Interviewer: What is the target, and where does the antibody meet it?

Designer: It is an XRE family transcriptional regulator from Pseudomonadota. An antibody Fv is modelled against one of its helices and the flanking loops. The structures are computed, and every change in binding is a prediction rather than a measurement.

Interviewer: The target sequence is: MNPIKAIRERLGVTQAELAQGMNCSQSNVSFYEKGQTVPPQAAKALIAFAAEREQVVTFDQIYADSTQPAA

The starting Fv is: VH: QITLKESGPTLVKPTQTLTLTCTFSGFNWDIDLVLISWIRQPPGKALEWLASIFRDGDKLNNPSLKSRLTVTKDTSKNQVVLTMTNMDPVDTATYYCAREFNSDDGFSAFDVWGQGTLVTVSS VL: DIQMTQSPSSLSTSVGDRVTITCRASQGINSHLAWYQQKPGKAPKLLIYAASTLQSGVASRFSGSGSGTDFTFTISSLQPEDVATYFCQQGFKEPFTFGQGTKLEIK

The predicted pose of the binder on its target:
Amino acid sequence: MNPIKAIRERLGVTQAELAQGMNCSQSNVSFYEKGQTVPPQAAKALIAFAAEREQVVTFDQIYADSTQPAA
Amino acid sequence: QITLKESGPTLVKPTQTLTLTCTFSGFNWDIDLVLISWIRQPPGKALEWLASIFRDGDKLNNPSLKSRLTVTKDTSKNQVVLTMTNMDPVDTATYYCAREFNSDDGFSAFDVWGQGTLVTVSS
Amino acid sequence: DIQMTQSPSSLSTSVGDRVTITCRASQGINSHLAWYQQKPGKAPKLLIYAASTLQSGVASRFSGSGSGTDFTFTISSLQPEDVATYFCQQGFKEPFTFGQGTKLEIK
Repeated sequence: MNPIKAIRERLGVTQAELAQGMNCSQSNVSFYEKGQTVPPQAAKALIAFAAEREQVVTFDQIYADSTQPAA
Repeated sequence: QITLKESGPTLVKPTQTLTLTCTFSGFNWDIDLVLISWIRQPPGKALEWLASIFRDGDKLNNPSLKSRLTVTKDTSKNQVVLTMTNMDPVDTATYYCAREFNSDDGFSAFDVWGQGTLVTVSS
Repeated sequence: DIQMTQSPSSLSTSVGDRVTITCRASQGINSHLAWYQQKPGKAPKLLIYAASTLQSGVASRFSGSGSGTDFTFTISSLQPEDVATYFCQQGFKEPFTFGQGTKLEIK
């Protein structure tokens, strides 16, 4: 499973809600979930969004490729 | 040169289903960060975004119309198909397909448009 | 949904005049705003994206500025071929929404 999609599902939010939290469009979230590289500012926003929901998300989790899902 | 062209019926009766086809060429959907979108314009009114489709078949829909819209693709024919159920006279509009451009910083706009097709919904 | 409100709804001015059209978003959209030109019976044409970036092949007399909620579109010197309706569009959050348009005419 794509790491951005896995994070979003763990947070229990829609792509639209994640996009608002990441300050980008839902199209961008969909492209990230399809493997487009997440820009550093969007990664920081995702980590902050998760922290507001008492979830820890790390840069390693965000930039893990689809072949390294379980750590 | 990038082109898009809408085709389909121009007159539809209330309750019928509209099917429109967008045929496109001149860009590489596999490489570009683009979508194909459907947008309509009622006579004398603002444009309304209906739906967008990714090259892999994933879709985004205007929530106000989600239950009535289906968008599909046939990449081998360079086509995208819009189906809209239960047409009503308020759905009379010019229907456009457009290429949706999306940048890394979250911007979306429609950089290439078809010529549009007027669909009239009338008894 | 994000509402886009344009002002004025119509404008009549002379060739060579500076034209200013404004667009206001009902919430912050950063710089995720595009401007389009539409002539009667034709599809919209993208002029400006990202609030201020001129689309390739568009005349330099067209410009845009703004961020957040307030945006301005300018034609520095109106030409006869600029008679059209102009729309803003937010590209920040789905559903993408358009302004109602500003009809530009020459006196």

How do they fit together?

Designer: Numbering runs sequentially along each chain, with H: and L: marking the heavy and light chains; target residues have no prefix. H:Leu33, H:Leu35 and H:Phe54 gather around Phe31, while H:Asp56 and H:Asp58 form salt bridges with Lys34. CDR-H3 and CDR-L3 meet the polar stretch from Asn23 to Asn28. Each round is compared with the parent, the best design so far.

Interviewer: Round one is H:L33N, in CDR-H1. How does it fare?

Designer: It is predicted to be tolerated, ranking level with the parent, which stays. Leucine rests against Phe31 and Gln36, whereas asparagine keeps only Phe31. The Gln36 contact seems dispensable here.

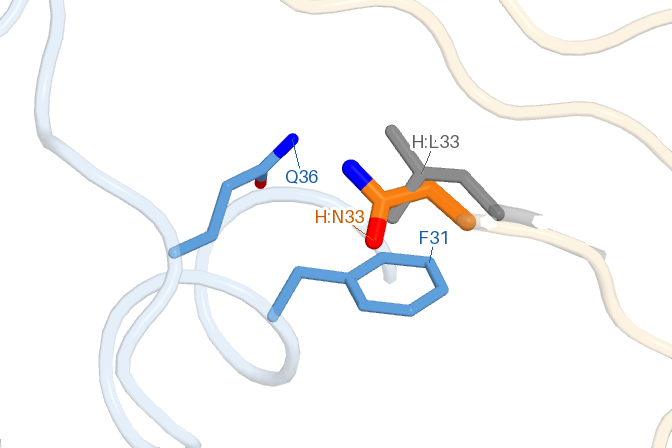
H:L33N beside Phe31 and Gln36, with the old side chain gray, the new one orange and target residues blue. These views use one predicted model apiece and draw its polar contacts as dashes; some don't hold up in repeat predictions, and the text doesn't count them.

Interviewer: What about H:S108K with L:K93D?

Designer: The pair ranks worse. In the parent, H:Ser108 of CDR-H3 grazes Ser25 and Ser27, and L:Lys93 of CDR-L3 grazes Gln20. The variant cannot be placed reliably on the target, so its contacts are unknown, and neither substitution can be blamed alone.

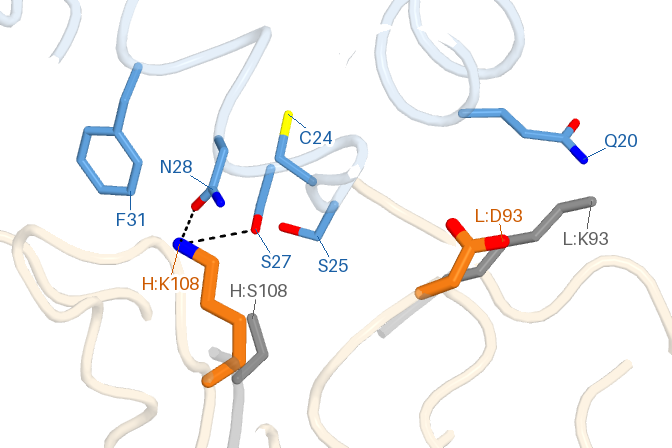
H:S108K and L:K93D with target residues including Gln20, Ser25, Ser27 and Asn28.

Interviewer: Round three combines H:I31T and H:L35F, both in CDR-H1.

Designer: They are predicted to be tolerated, without a gain, and are not kept. Neither residue at H:31 has a lasting target contact. Phenylalanine at H:35 keeps Phe31 and adds Lys34. H:Leu33 also reaches Lys34, and H:Ser103 gains a backbone hydrogen bond to Gln36, but H:Phe54 loses Ser27, Ser30 and Phe31. Gains and losses may cancel.

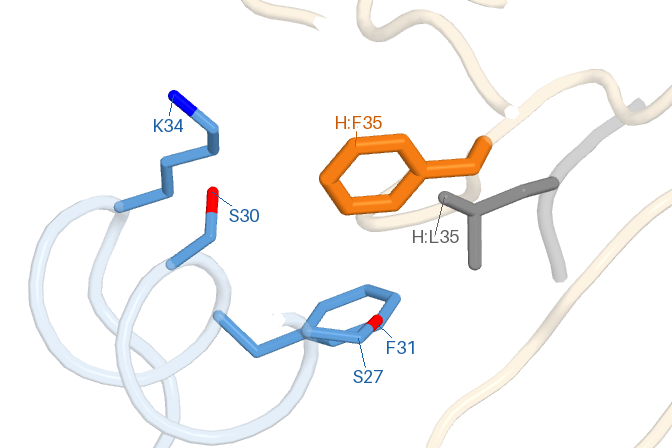
H:L35F with Ser27, Ser30, Phe31 and Lys34.

Interviewer: And shortening an acid in CDR-L3, with L:E94D?

Designer: The ranking hardly moves, so glutamate stays. Both acids lie against Ser25 and Gln26 and hydrogen-bond to the Gln26 backbone. Aspartate, one methylene shorter, loses the bonds to Ser27. A new bond from L:Lys93 to Asn23 may compensate.

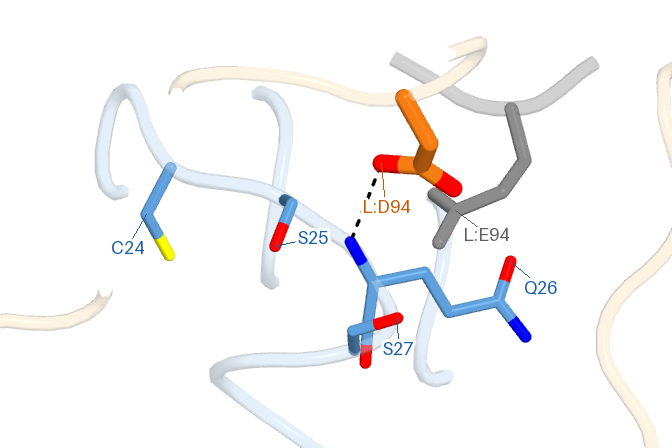
L:E94D beside Cys24, Ser25, Gln26 and Ser27.

Interviewer: What happens with H:S108Y and L:E94H?

Designer: Together they are predicted to be damaging. A bulky ring replaces the serine near Ser25 and Ser27, and histidine replaces the carboxylate that bonds to Gln26 and Ser27. Crowding or lost bonds could be responsible, but there is no dependable model of this complex.

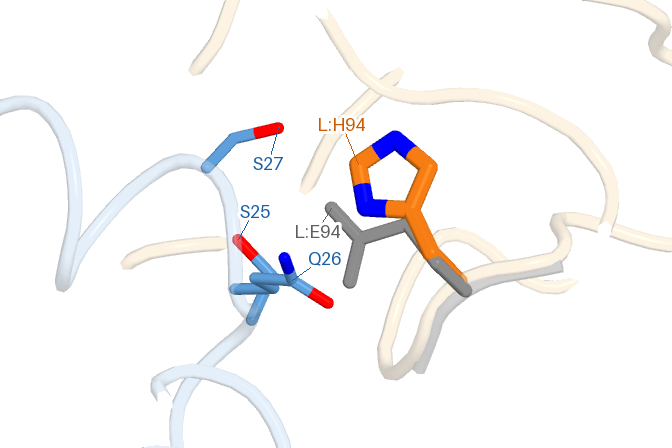
L:E94H, laid onto the parent's pose, with Ser25, Gln26 and Ser27.

Interviewer: Round six pairs H:D56W with L:E94T.

Designer: It ranks worse, and the starting design remains the parent. Two acids go: the CDR-H2 aspartate paired with Lys34, and the glutamate bonded to Gln26 and Ser27. Either loss could matter, and the variant's placement is too uncertain to show what replaces them.

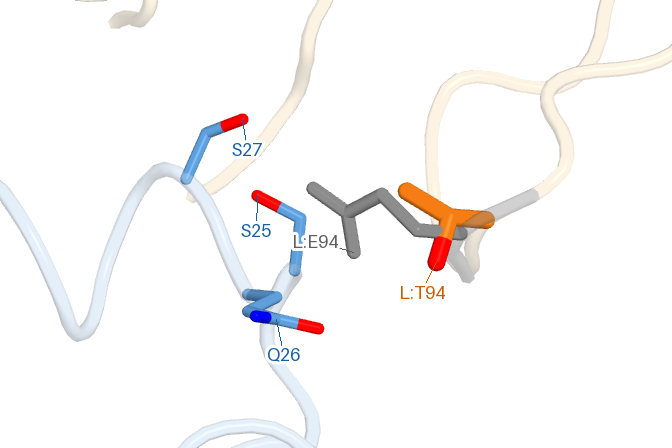
L:E94T with Ser25, Gln26 and Ser27.

Interviewer: How do H:S103Q and H:D105S do in CDR-H3?

Designer: They rank about the same as the parent and are set aside. H:Ser103 only brushes Asn28, and glutamine there holds no steady contact. Neither residue at H:105 engages the target, so there appears to be little to lose.

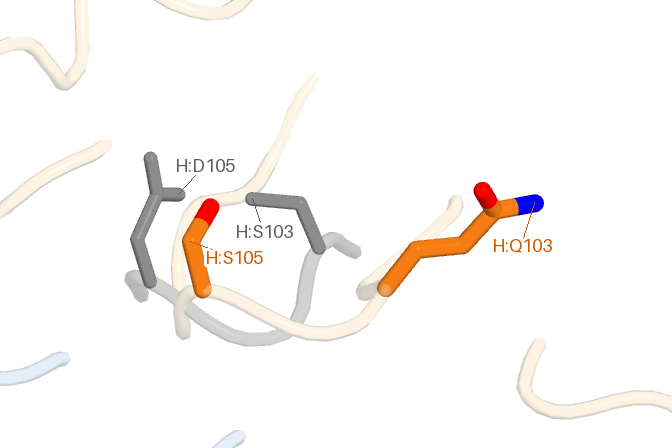
H:S103Q and H:D105S, with no target residue near enough to draw.

Interviewer: What about H:L60F with H:S108E?

Designer: This is predicted to be strongly advantageous and becomes the parent. Where serine only skimmed the target, H:Glu108 hydrogen-bonds to Ser27 and Asn28 and lies against Phe31. Its longer side chain can bring a carboxylate to those hydroxyl and amide donors. In CDR-H2, H:Phe60 keeps leucine's contacts with Gln26 and Ser27 and adds Ser30.

Neighbours adjust too: H:Asp58 bonds to Ser30 and L:Lys93 to Asn23, while H:Glu100 gives up its bond to Ser27 and H:Leu33 trades Gln36 for Lys34. This round alone cannot divide the credit between the substitutions.

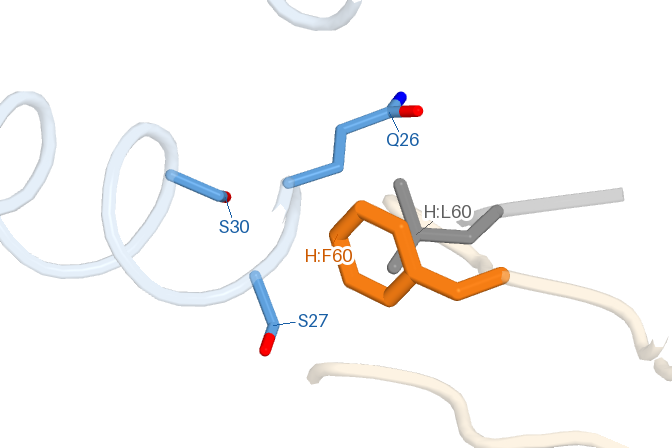
H:L60F beside Gln26, Ser27 and Ser30.

Interviewer: Round nine is H:L35F by itself, on this parent.

Designer: It ranks far worse, so leucine stays. Either side chain touches Phe31, but with the larger one, H:Phe54 and H:Phe60 both lose Ser30. The same substitution is tolerated alongside H:I31T in the starting design, so context seems to matter. Perhaps the interface now has less room for another ring.

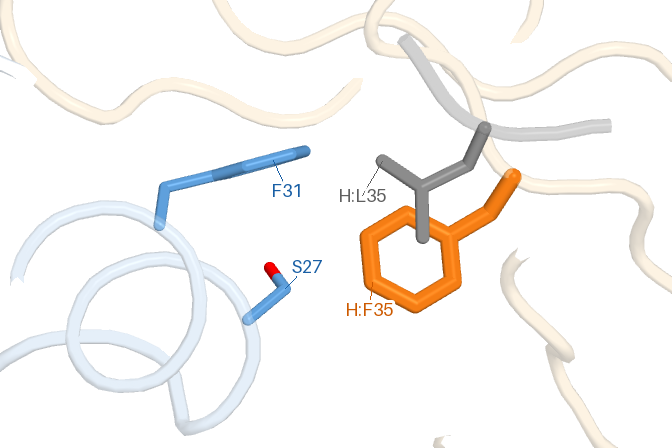
H:L35F with Ser27 and Phe31.

Interviewer: And H:N102S, in CDR-H3?

Designer: That ranks better and is carried forward. In this parent, asparagine touches Phe31 and hydrogen-bonds to Gln36, and serine does both too. Elsewhere, H:Leu33 regains Gln36 and H:Glu108 adds a bond to Ser25, while L:Phe92 and L:Phe96 lose contacts with Ser25. A smaller residue may let the loop settle differently, though these mixed changes do not clearly explain the gain.

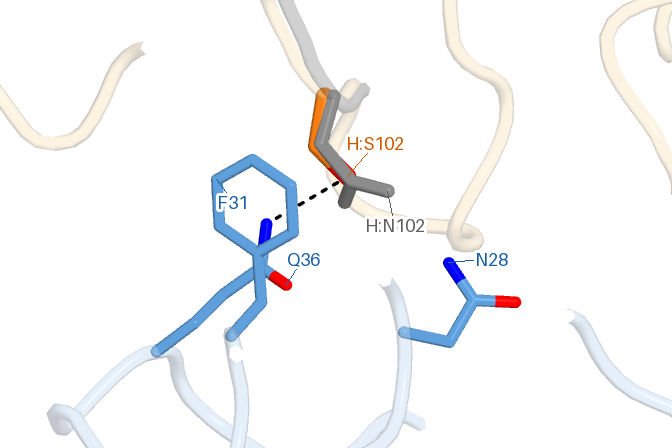
H:N102S with Asn28, Phe31 and Gln36.

Interviewer: What does L:G91S do in CDR-L3?

Designer: It is predicted to be advantageous and joins the parent. Glycine has no stable target contact, and serine only just reaches Ser25. However, L:Phe92 recovers a backbone-to-backbone hydrogen bond with Ser25, and L:Phe96 rests against that residue again. Serine is less flexible than glycine, so it may help by steadying the loop.

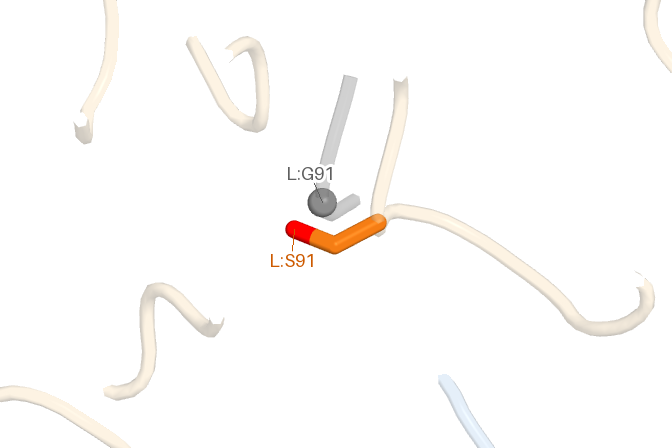
L:G91S, with no target residue near enough to draw.

Interviewer: Round twelve combines H:F60N and H:E108S.

Designer: The combination ranks worse and is dropped. Back as serine, H:108 loses its bonds to Ser25, Ser27 and Asn28 and merely grazes Phe31. H:Asn60 keeps Gln26 and hydrogen-bonds to Ser27 but loses Ser30. H:Asp58 gains a bond to Gln15 yet comes near the like-charged Glu33, and H:Lys59 adds a backbone bond to Gln26. The new bonds apparently fall short of replacing what is lost.

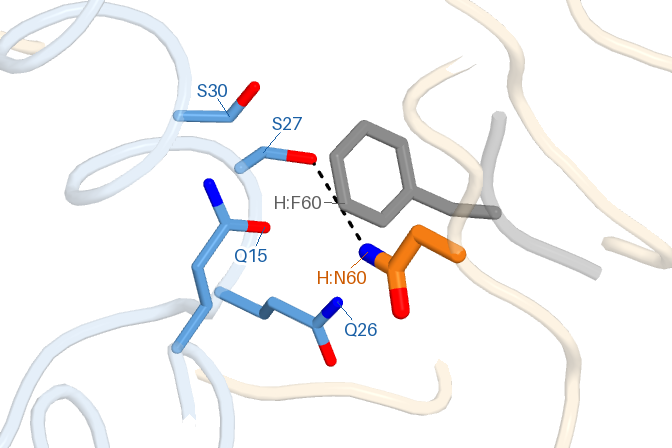
H:F60N with Gln15, Gln26, Ser27 and Ser30.

Interviewer: And H:F60L alone?

Designer: This reversal is predicted to be tolerated, ranking about level, so phenylalanine stays. Leucine still covers Gln26 and Ser27, though the Ser30 contact goes, as does the bond from H:Asp58 to Ser30. Since the ring adds little here, H:Glu108 probably supplies most of the gain in round eight.

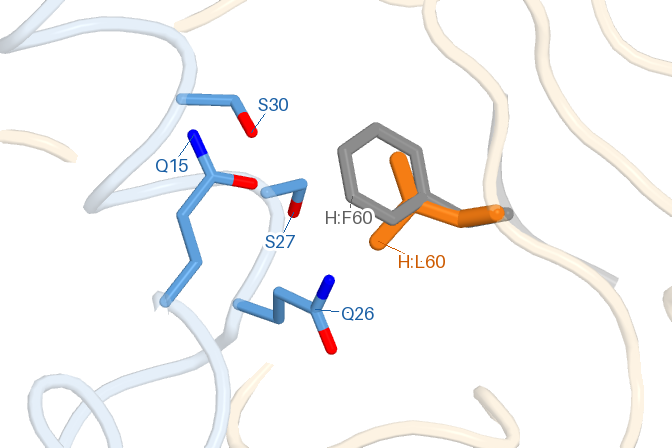
H:F60L with Gln15, Gln26, Ser27 and Ser30.

Interviewer: How about H:D105F, in CDR-H3?

Designer: There is no clear change in rank, and the parent stands. Aspartate now brushes Pro39; phenylalanine brushes Pro39 and Pro40, and H:Ser102 gains a backbone bond to Gln36. With serine also tolerated in round seven, this position looks peripheral.

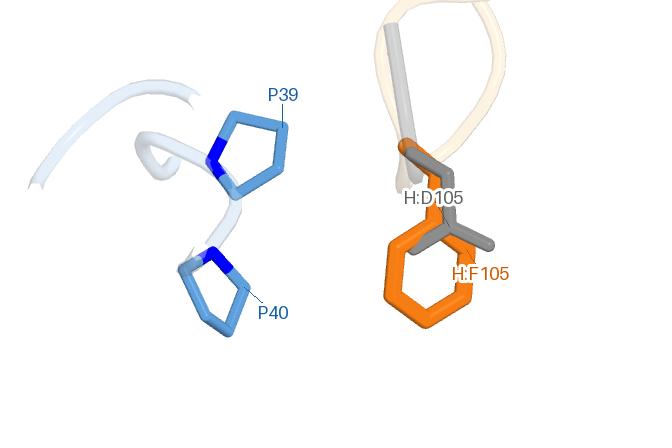
H:D105F beside Pro39 and Pro40.

Interviewer: Round fifteen pairs H:F54L and H:F60S in CDR-H2.

Designer: They are predicted to be damaging and are not kept. H:Leu54 retains Ser30 and Lys34 but loses Phe31, as does H:Glu108. H:Ser60 scarcely reaches Gln26 and leaves Ser27 and Ser30. Thinner packing over the helix probably outweighs new hydrogen bonds to Gln15 and Gln26, though neither substitution is tested alone.

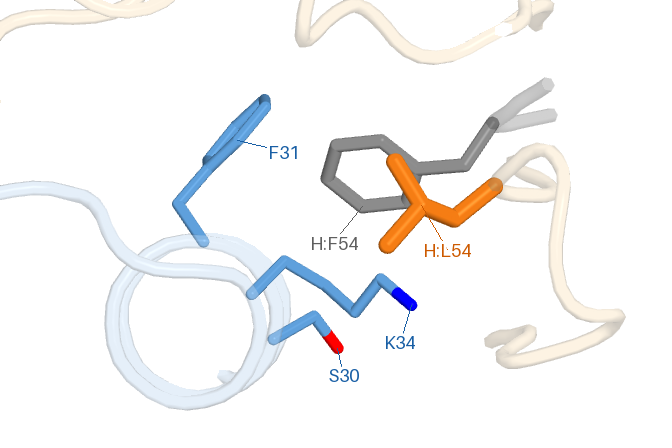
H:F54L with Ser30, Phe31 and Lys34.

Interviewer: Which design is best overall?

Designer: The one carrying H:L60F, H:N102S, H:S108E and L:G91S. It ranks far better than the start, and its interface is predicted with confidence. Its sequence is: VH: QITLKESGPTLVKPTQTLTLTCTFSGFNWDIDLVLISWIRQPPGKALEWLASIFRDGDKFNNPSLKSRLTVTKDTSKNQVVLTMTNMDPVDTATYYCAREFSSDDGFEAFDVWGQGTLVTVSS VL: DIQMTQSPSSLSTSVGDRVTITCRASQGINSHLAWYQQKPGKAPKLLIYAASTLQSGVASRFSGSGSGTDFTFTISSLQPEDVATYFCQQSFKEPFTFGQGTKLEIK

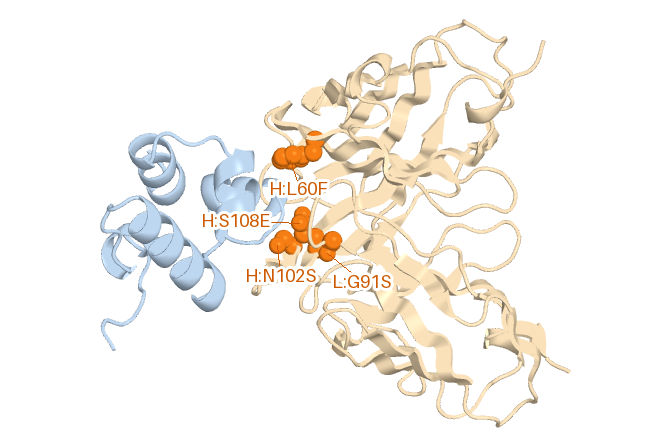
The whole final complex, with the target pale blue, the binder pale orange and side chains that differ from the start as orange spheres.

Interviewer: So what does this target want from a binder?

Designer: The predictions favor acidic hydrogen-bond acceptors facing Ser25 through Asn28: glutamate at H:108, and glutamate or aspartate at L:94. They prefer serine at H:102 and L:91, possibly for loop shape. The best model surrounds Phe31 with H:Leu33, H:Leu35 and H:Phe54, and pairs Lys34 with H:Asp56 and H:Asp58. Either leucine or phenylalanine serves at H:60, while H:33, H:103 and H:105 allow some variety.

They argue against phenylalanine at H:35 once H:Phe60 and H:Glu108 are present. On the evidence of paired substitutions only, they also disfavor lysine or tyrosine at H:108, removing the acids at H:56, H:108 or L:94, and shrinking H:54 and H:60 together.